The starting design is a nanobody that rests its CDR3 loop against a largely helical surface of the target, an RNA polymerase sigma-70 region 2 domain-containing protein from Synechococcaceae.

Target: MHPSVRQWLERSRRHAPLPKRTVLELARTIQCWQQHPAGPAQAPRAIQQRGLRARDRLVRHNLALVGFTWRKQHSGLSPEDAATADALQEAALNLLRAAEKFDPTRGYRFSTYASFWIRRGLLRFCQRDRRCIAFPREQAALVLKAEQLSEERMRCNGIGPSLSWLAAQLSTRKQPIAPAQLEALIRSWNHTQTCSIEAFAF

Starting design: EVQLVESGGGVVQPGGSLRLSCAASGFTSNDNRMYWYRQAAGIERELIATINSDGRAYYVDSVKGRFTISRDNSENTMYLQMNSLRAEDTGLYYCARDSELIPGLFYWGQGTLVTVSS

Numbering is sequential along each chain and follows no antibody scheme. Binder residues Leu101, Ile102, Pro103 and Leu105 supply much of the packing, and Phe106 pairs its backbone with that of target Pro161. Nearby, the nanobody's framework residues Tyr37 and Trp108 lean on target Ile159. Nothing here is measured: the structures are predictions, and each outcome reflects a computed score for the interface. Each mutant is made from, and compared with, the best design so far, called the incumbent.

The first mutant combines Ile102 to Leu, Gly104 to Phe, Leu105 to Pro and Phe106 to Leu. The old residues span the target from Ala146 to Leu166, although the glycine only grazes it. The mutant is a far poorer predicted binder, with no reliable pose. Proline may distort the loop, but four simultaneous mutations leave the cause open.

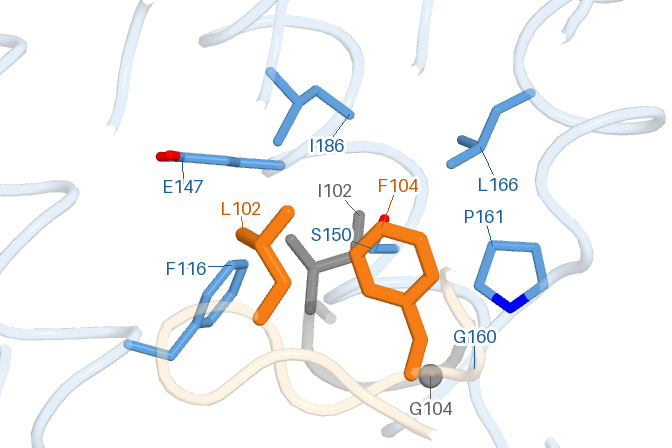
Ile102 to Leu and Gly104 to Phe near target Phe116, Glu147 and Ser150, with old side chains gray, new ones orange and target residues blue. Dashes in these pictures mark polar contacts in a single prediction; the description keeps to bonds found in a majority of the models.

Another mutant takes Ile102 to Leu and Phe106 to Leu. The isoleucine touches target Ala146, Glu147, Ser150 and Ile186, and the phenylalanine lies on target Met154 and Gly160. The pair is predicted to stabilize the complex, and this mutant becomes the incumbent. Both leucines keep the old contacts, while the pose shifts and binder Pro103 reaches target Glu151. The gain probably reflects a better fit of nonpolar shapes, though neither mutation can be credited alone.

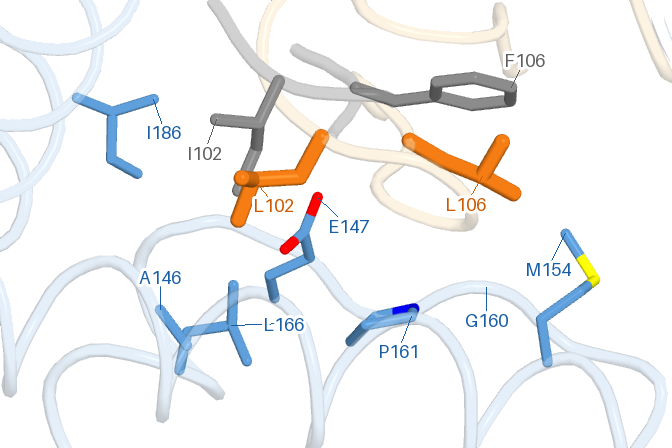
Ile102 to Leu and Phe106 to Leu beside target Ala146, Glu147, Met154 and Pro161.

Next come Tyr35 to His, Arg56 to Tyr, Leu101 to Gln and Leu106 to Ile. Tyr35 brushes target Met154, on which Leu106 packs, and Arg56 hydrogen-bonds to the backbone of target Gln35. Leu101 nestles among target Leu163, Glu183, Ile186 and Arg187. This mutant underperforms badly in silico and cannot be placed with confidence. A polar amide in the niche of Leu101 is one plausible cause.

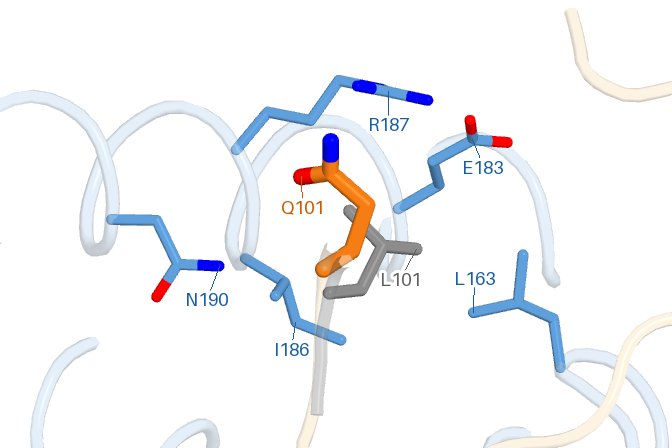
Leu101 to Gln, overlaid on the incumbent's pose, among target Leu163, Ile186 and Arg187.

Thr50 to Ser is paired with Leu105 to Asn. The CDR2 threonine hydrogen-bonds to the backbone of target Pro37, and the leucine lies against target Pro161, Ser162, Leu163 and Leu166. The result is inferior by the score. In a shifted pose, Ser50 has no steady partner, and Asn105 trades the packing for a hydrogen bond to the backbone of target Pro161. That bond may not repay the lost nonpolar contact.

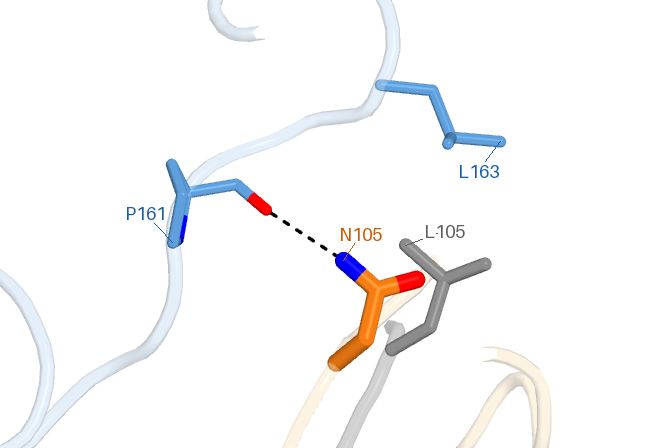
Leu105 to Asn near target Pro161 and Leu163, with the old binder overlaid on the new pose.

Thr50 to Ile, Ala57 to Val, Leu101 to Asn and Leu102 to Gln are made together. The first two positions adjoin target Pro37, and both leucines touch target Ile186. The set is predicted to diminish binding sharply, and no dependable pose emerges. Making two neighboring hydrophobic residues polar is a likely cause, though the CDR2 mutations may contribute.

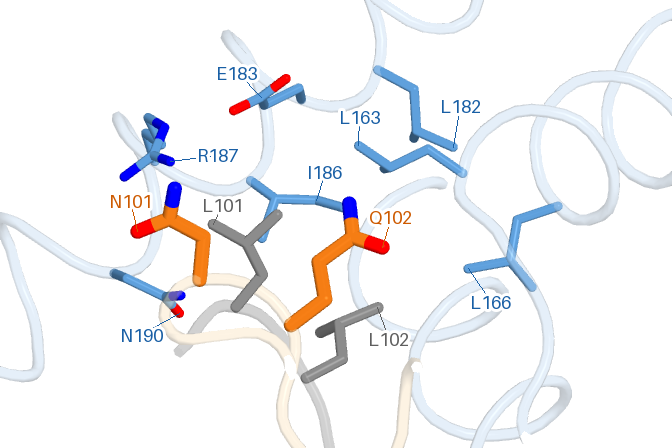
Leu101 to Asn and Leu102 to Gln, overlaid on the incumbent's pose, near target Leu163, Leu166 and Ile186.

Tyr58 to Leu replaces a CDR2 ring that rests on target Pro37 and Ala38. This mutant is a poorer predicted binder. Leu58 finds no lasting contact, and CDR3 loses packing against target Glu151 and Met154. The tyrosine may therefore help to hold the whole nanobody in position.

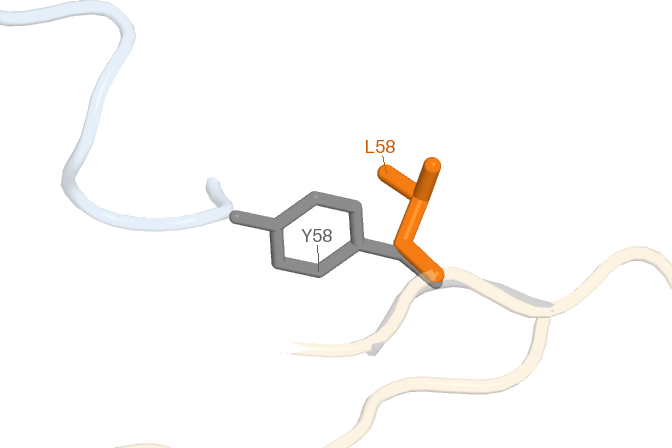
Tyr58 to Leu, with the old binder overlaid on the new pose and no target residue close enough to draw.

Arg33 to Tyr and Tyr107 to Arg alter two lightly engaged residues. The first skims the target around Pro37, and the second skims target Leu163, Glu183 and Arg187. Together they are predicted to destabilize the complex greatly, leaving its geometry uncertain. Such faint contacts do not explain so large a loss, although the new arginine might repel target Arg187.

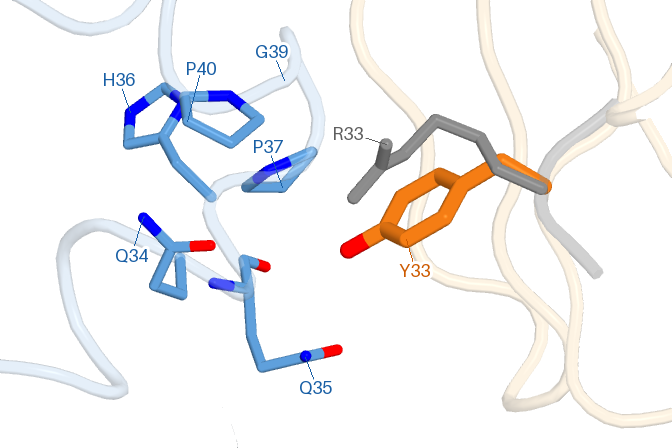
Arg33 to Tyr, overlaid on the incumbent's pose, beside target Gln34, His36, Pro37 and Pro40.

Leu101 to Tyr changes only the side chain lodged among target Leu163, Glu183, Ile186 and Arg187. By the score it is far inferior, and no credible pose is found. The niche is probably too tight for a long, rigid ring.

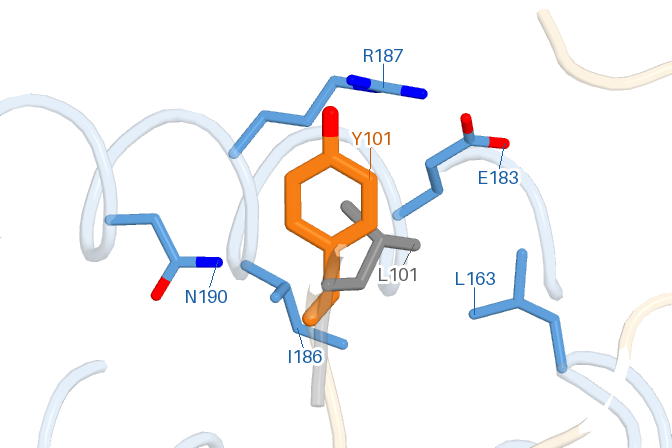
Leu101 to Tyr, overlaid on the incumbent's pose, among target Leu163, Glu183, Ile186 and Arg187.

Leu101 to Arg puts a positive charge in the same place, where the leucine touches both target Glu183 and Arg187. Predicted binding diminishes steeply, again without a settled pose. Any attraction to the glutamate appears insufficient. Taken with the tyrosine and the earlier amides, this suggests a site suited to a compact hydrocarbon despite its charged neighbors.

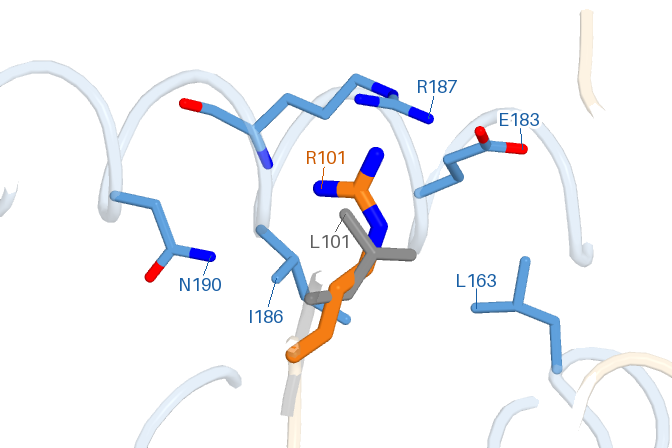
Leu101 to Arg, overlaid on the incumbent's pose, near target Glu183, Arg187 and Asn190.

Thr50 to Val swaps a hydroxyl for a methyl in the residue that hydrogen-bonds to the backbone of target Pro37. The mutant underperforms in silico. Val50 has no persistent contact, and CDR3 packing on target Glu151 and Met154 lapses. Since the shape is nearly unchanged, the hydroxyl probably matters, though the earlier serine hints that a hydroxyl alone may not suffice.

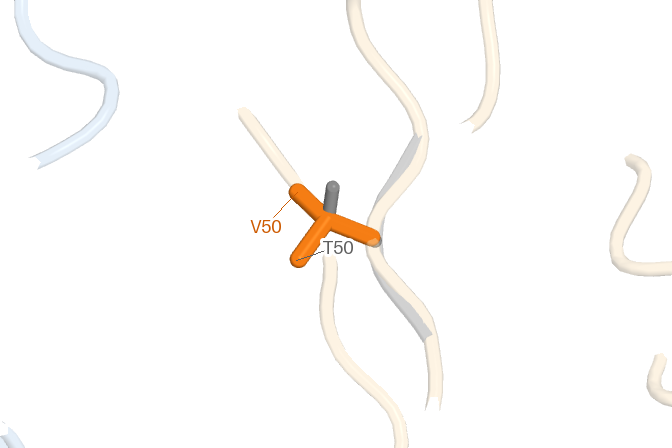
Thr50 to Val, with the old binder overlaid on the new pose and no target residue within drawing range.

Leu105 to Thr shortens the side chain that covers target Pro161, Ser162, Leu163 and Leu166. A large destabilization of the complex is predicted, and the binder's placement becomes unreliable. Threonine is presumably too short and polar to cover the two target leucines.

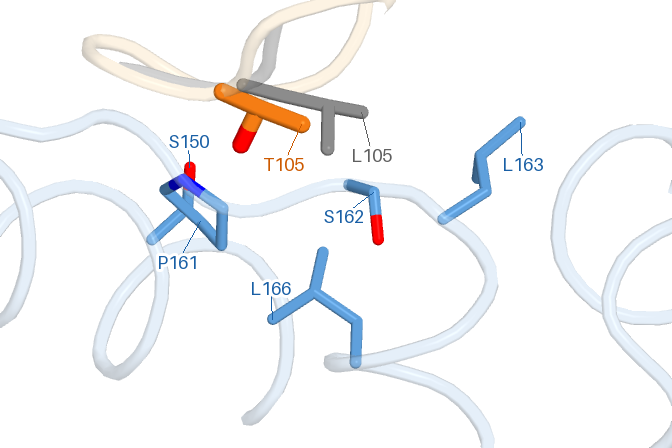
Leu105 to Thr, overlaid on the incumbent's pose, beside target Pro161, Leu163 and Leu166.

Leu105 to Tyr presents that same patch with a larger, aromatic side chain. It makes a much poorer predicted binder, with no trustworthy pose. Shorter and longer replacements both fare poorly, so the site seems to select for leucine's size as well as its nonpolar character.

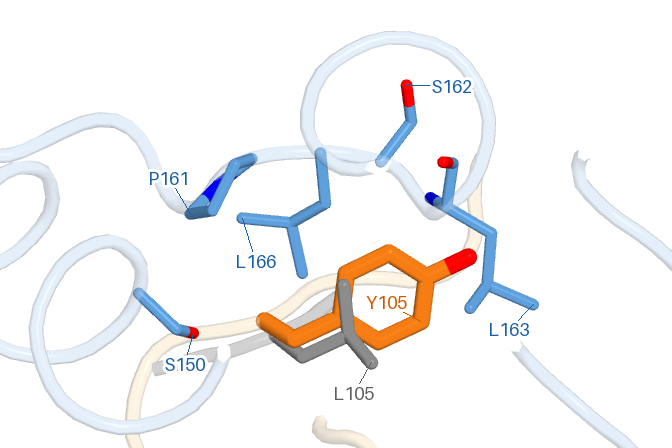
Leu105 to Tyr, overlaid on the incumbent's pose, beside target Ser150, Leu163 and Leu166.

A further mutant joins Ala57 to Phe, Tyr58 to Phe, Gly104 to Asp and Tyr107 to His. Tyr58 lies on target Pro37 and Ala38, while the other three make only glancing contacts. The combination is inferior by the score. Asp104 now packs against target Ser150 and Met154, but the other new residues make no steady contact, and binder Leu102 and Pro103 each lose some packing. These losses may outweigh the gain.

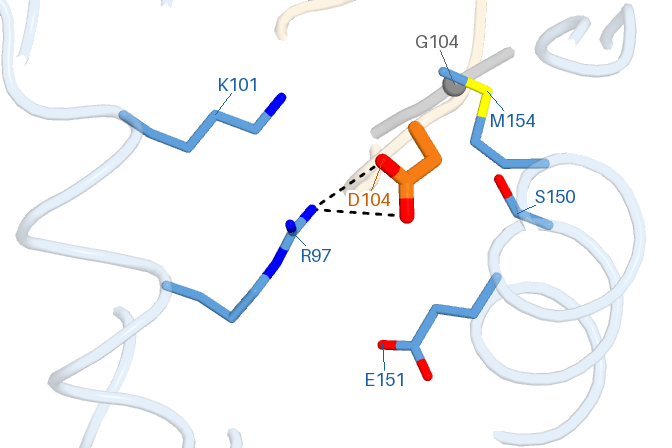
Gly104 to Asp near target Ser150, Glu151 and Met154.

Gly104 to Phe, on its own, adds a ring where the glycine grazes target Ser150, Met154, Gly160 and Pro161. It is predicted to boost binding and is carried forward. The pose shifts, and the ring settles among target Tyr108, Tyr113, Phe116, Ser150, Glu151 and Met154. Filling this aromatic pocket apparently more than repays some packing lost by its CDR3 neighbors. The shift also lets binder Tyr35 hydrogen-bond to target Tyr108 and brings binder Arg56 near the like-charged target Arg109. The new incumbent differs from the first mutant only at position 105, which implicates the proline in that earlier loss.

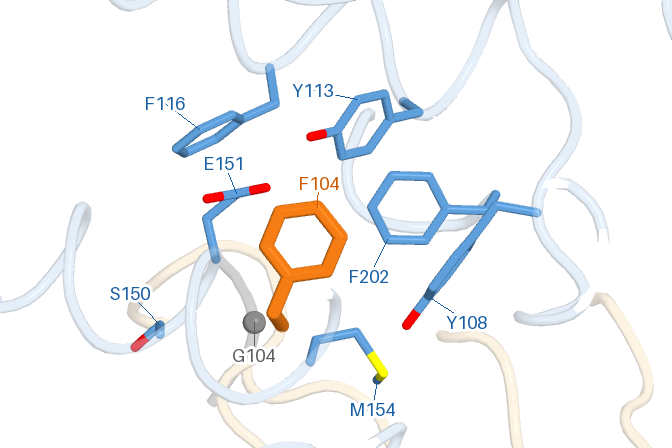
Gly104 to Phe among target Tyr108, Tyr113, Phe116 and Met154, with the old binder overlaid on the new pose.

Asn52 to Asp, Arg56 to Ser, Glu100 to Asp and Pro103 to Ile are then combined. Asn52 hydrogen-bonds to the backbone of target Phe202, and Arg56 faces target Arg109. Glu100 brushes target Asn190 and Ile197, while Pro103 lies on target Phe116 and Phe200. This mutant outperforms the incumbent in silico and replaces it. Asp52 and Asp100 form salt bridges with target Arg109 and Arg187, respectively, and Ser56 has no steady contact. Ile103 packs against target Thr112 and Phe116, and its backbone hydrogen-bonds to target Ser150. Better charge matching probably helps, even though binder Arg33 now approaches target Arg109, but no single mutation can be given the credit.

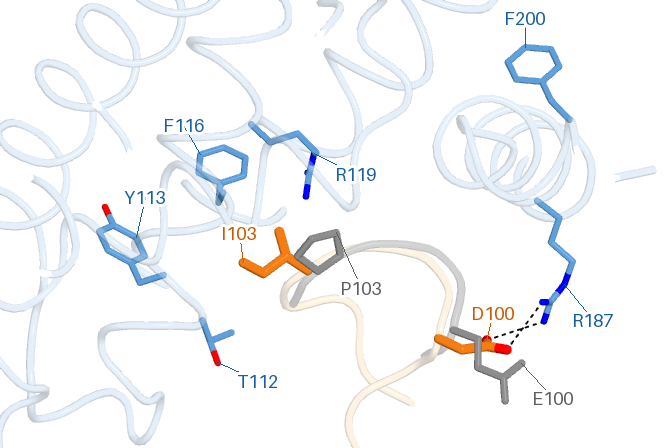
Pro103 to Ile and Glu100 to Asp near target Thr112, Phe116 and Arg187.

This mutant is the best design overall, far superior to the start by the score and with a confidently predicted interface. It carries the new residues Asp52, Ser56, Asp100, Leu102, Ile103, Phe104 and Leu106.

Final design: EVQLVESGGGVVQPGGSLRLSCAASGFTSNDNRMYWYRQAAGIERELIATIDSDGSAYYVDSVKGRFTISRDNSENTMYLQMNSLRAEDTGLYYCARDSDLLIFLLYWGQGTLVTVSS

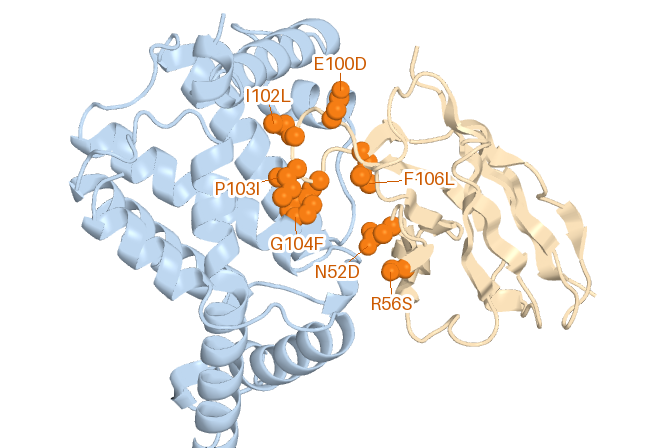
The final complex, with the target pale blue, the binder pale orange and side chains that differ from the start as orange spheres.

For this target, the predictions favor a continuous hydrophobic stretch in CDR3. Leucines at binder positions 101 and 105 flank target Leu163, and phenylalanine at 104 reaches target Tyr108 and Tyr113. Aliphatic residues at binder positions 102, 103 and 106 complete the stretch, though their support comes only from combined mutations. The backbone of binder Leu106, with framework Tyr37 and Trp108, holds the target loop from Gly158 to Pro161. Around this core, the modelled interface pairs aspartates at binder positions 52 and 54 with target Arg109, and one at 100 with target Arg187. The predictions also favor keeping binder Thr50 and Tyr58, and avoiding polar, charged or aromatic replacements for Leu101, and proline, short polar residues or tyrosine in place of Leu105.